Designing a nanobody against the Pseudomonas ImpA N-terminal domain-containing protein

Target sequence, possibly one domain of the full protein: MSEVEGLITRLQQCADGFRLGHDVEAAMTMVQLIEAAQAVIDSAAPEQRQDWEALLGLMFECQQGQNWLALADYLQYECVELLRCVGIR

Starting nanobody (VHH) sequence: EVQLVESGGGLVQPGGSLRLSCAASGRTSSIEIRGWFRQAPGQEREFVALIAVDNGKIDYSDSAKGRFTISRDNAKNTVYLQMNSLKPEDTGVYFCAALVNDGYLGTYWGQGTQVTVSS

The target site is mostly helical. One stretch supplies D23, V24, E25, A27, M28, M30, V31 and Q32, another supplies F60, Q63 and Q64, and G21, H22 and Q66 lie in loops. The nanobody, or binder, faces it with its three CDR loops and part of its framework. Numbering is sequential along each chain and follows no antibody scheme.

Every structure and every effect on binding described here comes from computation, not from experiment. Each step makes one or more substitutions in the incumbent, the best design so far, and is judged against it.

1. Binder I33, in CDR1, rests against target V24 and M28. What does I33V do? By the model, the variant is less likely to bind, and the incumbent stays. The variant cannot be placed reliably on the target, so its contacts are unknown. Valine keeps the branched, greasy character of isoleucine but is a carbon shorter, which suggests that reach matters here.

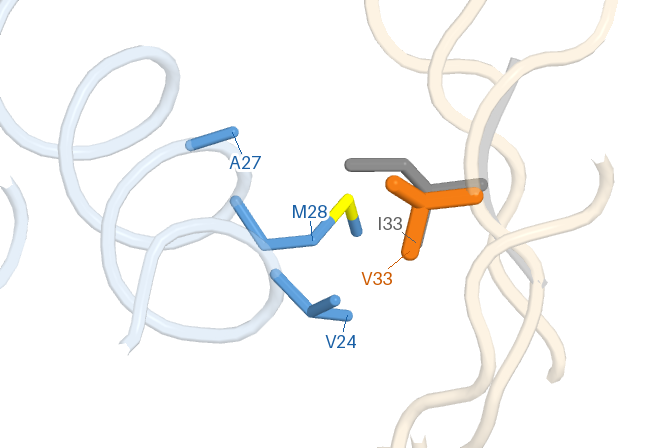
I33V beside target V24, A27 and M28, with the old side chain in gray, the new one in orange and target residues in blue. Only one of the repeated predictions is pictured each time, with dashes for its possible hydrogen bonds; some don't hold up in repeat predictions, and the text doesn't count them.

2. Binder I33 lies against target V24 and M28, while L99 in CDR3 meets target V31. How does I33T + L99Y fare? The pair makes binding less likely in the model and is dropped. No dependable pose emerges. Threonine brings a hydroxyl to a nonpolar patch and tyrosine may be too bulky beside V31, but this step cannot apportion the blame.

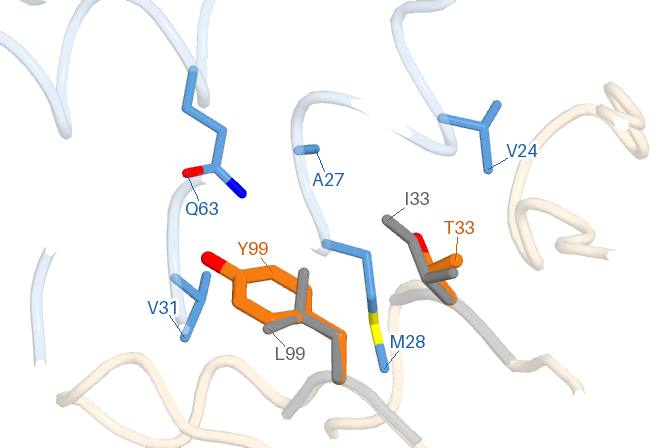
I33T + L99Y, laid onto the earlier design's pose, with target V24, A27, M28, V31 and Q63.

3. What if binder I33, the neighbor of target V24 and M28, takes a longer, polar side chain through I33Q? The model rates this variant less likely to bind and finds no convincing pose, so I33 remains. Glutamine has length, but its amide is a poor partner for valine and methionine. Together with step 1, this suggests that the position needs both sufficient size and a nonpolar surface.

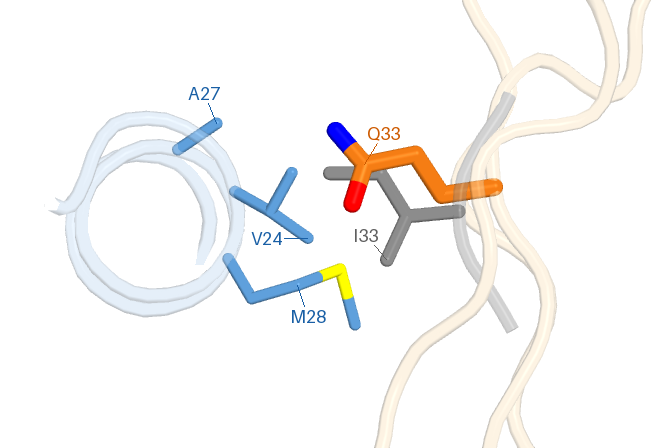
I33Q with target V24, A27 and M28.

4. Binder T107, in CDR3, only grazes target M28, V31 and E35. What follows from T107I? The variant is more likely to bind, by the model, and becomes the incumbent. I107 sits firmly against target M28, V31 and Q32, although binder A52 loses its packing with target V24. Isoleucine is branched like threonine but larger and without the hydroxyl, so it probably covers this largely nonpolar helix face better.

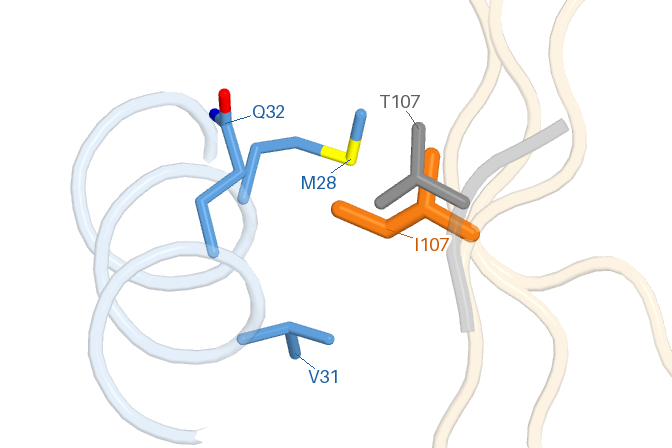
T107I with target M28, V31 and Q32.

5. Binder L50, in CDR2, presses against target V24, E25 and M28. What is the effect of L50S? Binding becomes less likely according to the model, and leucine is kept. The variant has no trustworthy pose. A small, polar serine would presumably leave a gap where leucine covers V24 and M28.

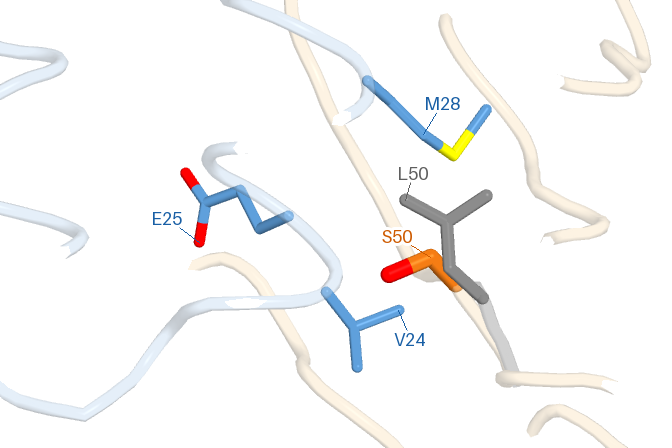
L50S with target V24, E25 and M28.

6. Binder E32, in CDR1, forms a hydrogen bond with target Q63 in the starting design but only brushes it in the incumbent. What does E32L do? By the model, the variant is about as likely to bind as before, and the incumbent is retained. Leucine also just brushes Q63. With so little contact either way, the chemistry of this side chain seems to matter little in this design.

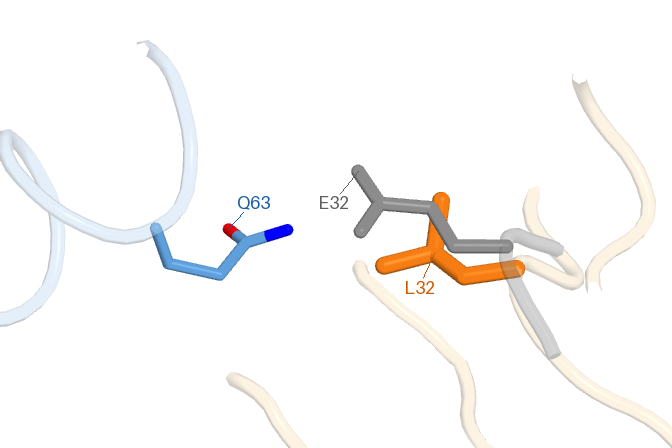
E32L with target Q63.

7. Binder D59, in CDR2, lies against target H22, V24 and E25 and makes hydrogen bonds to the backbone of V24 and E25. How does D59E compare? The model finds it more likely to bind, and it takes over as incumbent. E59 keeps those hydrogen bonds and adds the backbone of target D23, while still packing with H22 and V24, though no longer with E25. Binder L99 also gains contact with target A27. The extra methylene probably lets the carboxylate reach the backbone NH groups at the start of the helix more fully, enough to outweigh the nearby negative charge of D23.

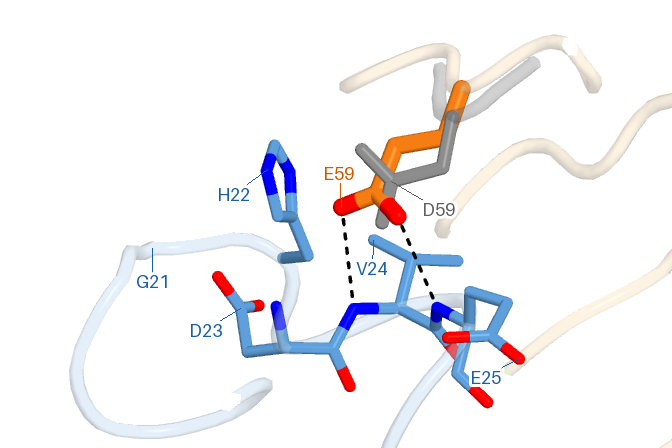
D59E with target G21, H22, D23, V24 and E25.

8. Binder L99 now nestles against target A27, M28 and V31. What happens with L99V? The variant is far less likely to bind, by the model, and is discarded. Its position on the target is uncertain. Valine is also hydrophobic, but it is shorter and branches closer to the backbone, so the spot probably calls for the reach and shape of leucine.

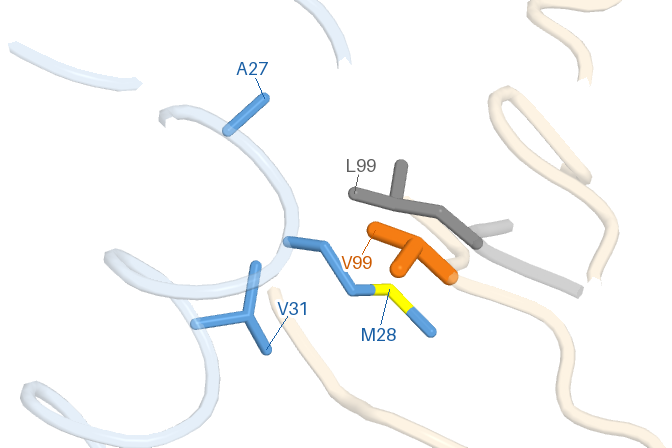
L99V with target A27, M28 and V31.

9. Binder K57, in CDR2, makes a salt bridge with target D23, donates a hydrogen bond to the backbone of G21 and leans on V24. How does K57Y turn out? In the model, binding becomes far less likely and no pose can be trusted, so lysine stays. Tyrosine cannot form the salt bridge, and its rigid ring is unlikely to follow the path of the flexible lysine chain to G21.

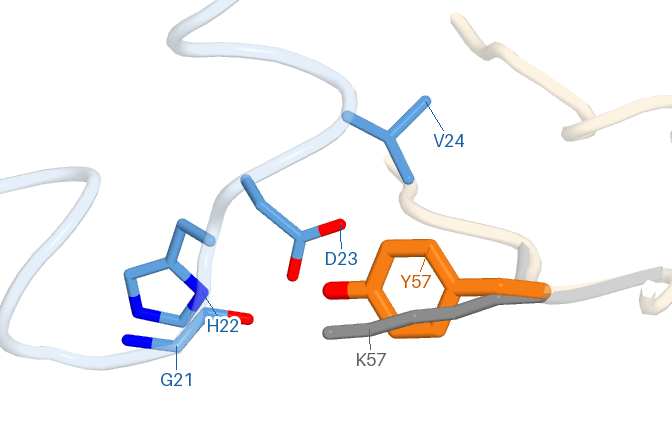
K57Y, laid onto the earlier design's pose, with target G21, H22, D23 and V24.

10. Binder D102, in CDR3, has no lasting contact with the target. What comes of D102L? This design is more likely to bind, by the model, and is the new incumbent. L102 makes no lasting contact either, and binder L99 loses its packing with target A27, so the contacts do not explain the gain. An effect on loop shape, or the removal of a negative charge facing an acidic target, is possible but unproven.

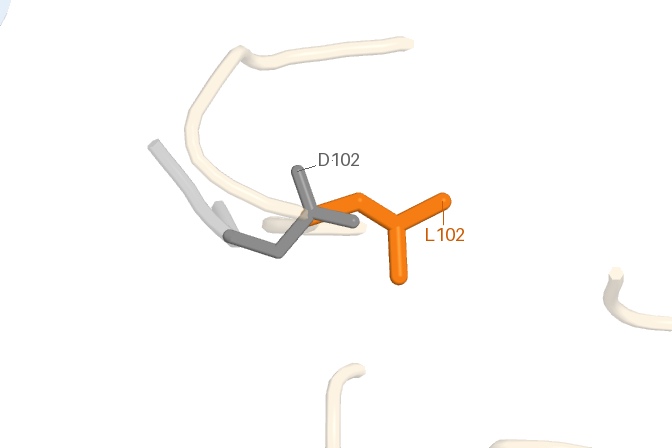
D102L, with no target residue close enough to be drawn.

11. Binder A52, in CDR2, makes only glancing contact with target V24. What does A52F do? The model makes the variant far less likely to bind, and alanine is retained. No reliable pose is found. Binder I33, L50 and K57 already surround target V24, so there may be no room for a phenyl ring.

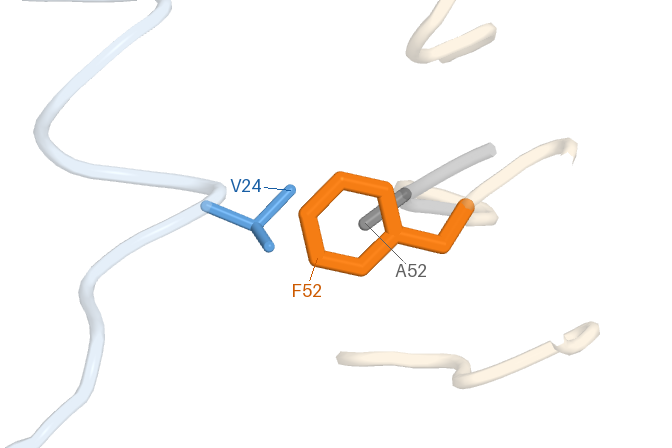
A52F with target V24.

12. Binder I51 in CDR2 skims target V24, and G106 in CDR3 skims target V31. What is the result of I51V + G106R? Together they make binding more likely in the model, and both pass into the incumbent. V51 and R106 remain marginal to the interface, but binder E32 gains a hydrogen bond to target Q64. A small shift in the loops or a more favorable overall charge may be responsible. Neither substitution is tested alone, so neither can take the credit.

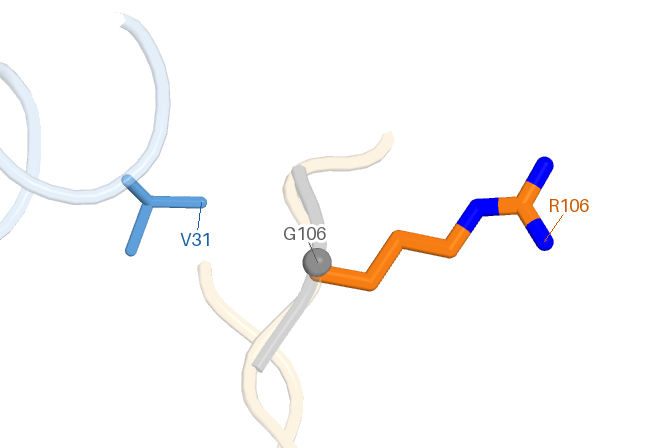
G106R with target V31.

13. Binder L50 covers target V24, E25 and M28, while Y104 in CDR3 lightly meets target F60. How does L50P + Y104L fare? By the model, the pair is far less likely to bind, and both are rejected. The variant has no well-defined pose. Proline removes the reach of leucine and may distort the strand, which would fit the loss with serine in step 5, but Y104L could also contribute.

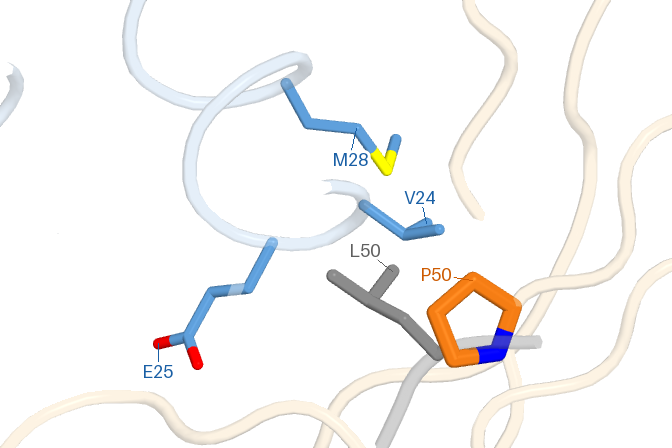
L50P with target V24, E25 and M28.

14. Binder A97, at the base of CDR3, sits just within reach of target M28. What follows from A97I? Binding is far less likely, the model indicates, and the incumbent is unchanged. The complex cannot be modelled with confidence. Binder I33, F37, L99 and I107 also gather around M28, so a larger side chain may crowd them or disturb the base of the loop.

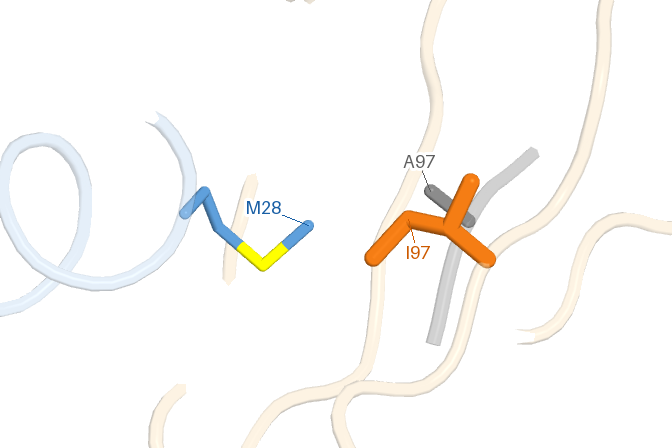
A97I with target M28.

15. Among the target neighbors of binder L50, V24 and M28 are nonpolar and E25 is acidic. What is the effect of L50R? The variant is far less likely to bind in the model, lacks a credible pose and is set aside. Arginine could in principle pair with E25, but it would bring bulk and charge up against V24 and M28. All the substitutions tried here are consistent with a need for a nonpolar side chain of about leucine's size.

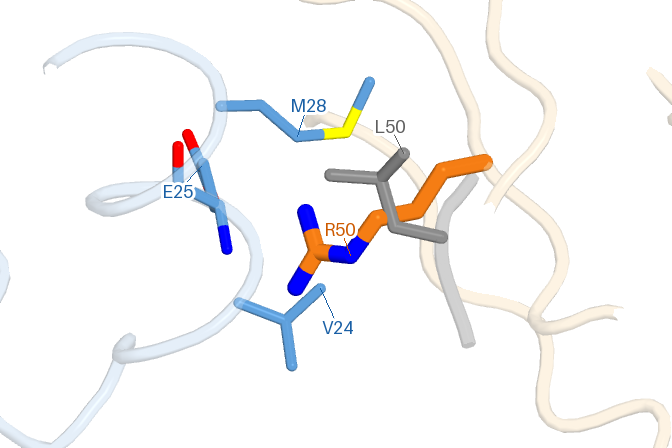
L50R with target V24, E25 and M28.

16. In CDR2, binder D54 makes a hydrogen bond to target Q66, and K57 engages target G21, D23 and V24. What does D54R + K57I do? The model judges the pair far less likely to bind, so the incumbent stands. R54 finds no stable partner, and I57 only grazes V24, without the salt bridge or backbone hydrogen bond. Binder E32 also loses its hydrogen bond to target Q64. The loss of these polar links is the likely cause. Step 9 points to the value of lysine, but the share due to D54R is unknown.

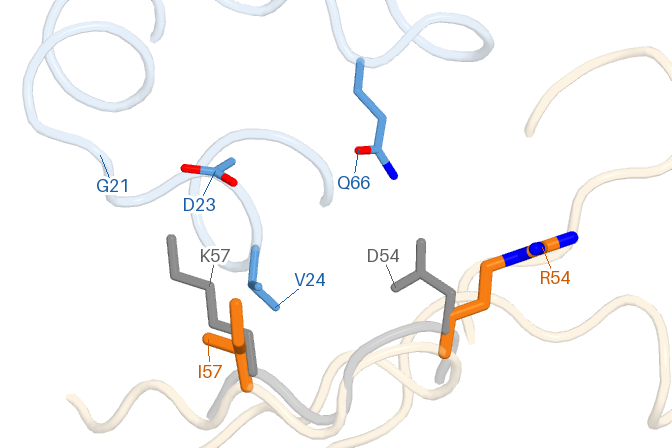
D54R + K57I with target G21, D23, V24 and Q66.

17. Binder E59 bonds to the backbone of target D23, V24 and E25, and I107 rests on target M28, V31 and Q32. What happens when E59D + I107T restores the starting residues? The variant is far less likely to bind, by the model, and E59 and I107 are kept. D59 loses the hydrogen bond to D23, and T107 only skims M28 and V31. Packing gained by D59 with target E25 and by binder K57 with target D23 evidently does not compensate. This agrees with steps 4 and 7, where each forward substitution helps on its own.

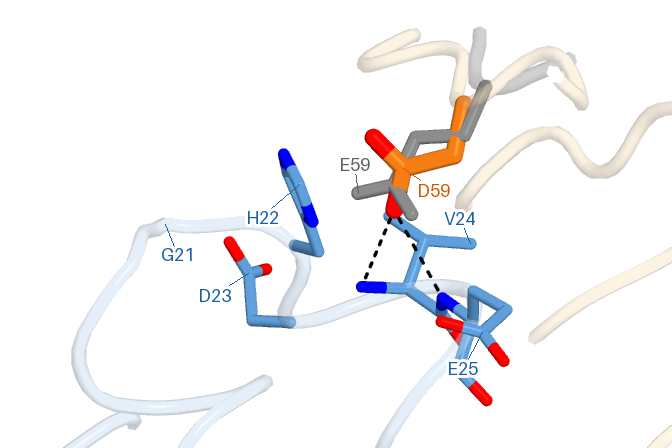
E59D with target G21, H22, D23, V24 and E25.

The best design overall is the incumbent from step 12, which carries I51V + D59E + D102L + G106R + T107I. By the model, it is far more likely to bind than the starting nanobody, and its interface is predicted with confidence.

Final sequence: EVQLVESGGGLVQPGGSLRLSCAASGRTSSIEIRGWFRQAPGQEREFVALVAVDNGKIEYSDSAKGRFTISRDNAKNTVYLQMNSLKPEDTGVYFCAALVNLGYLRIYWGQGTQVTVSS

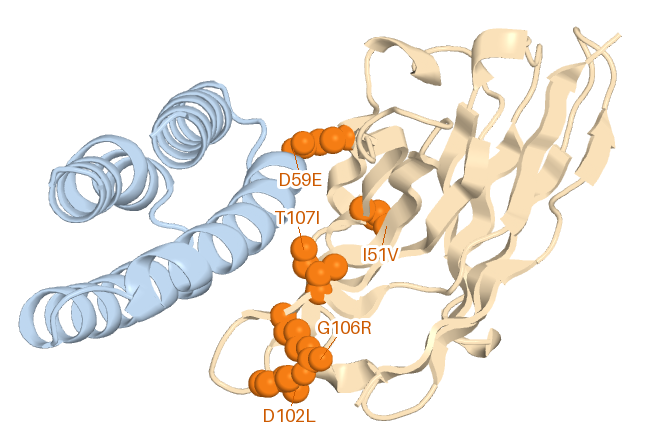
The final complex, with the target in pale blue, the binder in pale orange and the side chains that differ from the start as orange spheres.

What, then, does this target want from a binder? The predictions favor close, nonpolar coverage of target V24, M28 and V31, supplied by binder I33, L50, L99 and I107. Isoleucine or leucine suits these positions, and the shorter, polar or charged alternatives tried all do worse. Framework F37 and F47 add packing with target M28 and E25, while binder N101 and L105 reach target F60, though none of these is varied.

At the edge of that patch, the predictions favor lysine at binder 57 for target D23 and the G21 backbone, and glutamate over aspartate at binder 59 for the backbone of target D23 to E25. Hydrogen bonds from binder D54 to target Q66, and from binder E32 and N101 to target Q64, complete the modelled interface, with their individual worth unsettled. Binder L102 and the pair V51 and R106 are favored for reasons the contacts leave unclear. The changes to avoid, by these predictions, are shortening the central hydrophobic side chains or making them polar, giving up K57, and putting bulky residues in place of binder A52 or A97.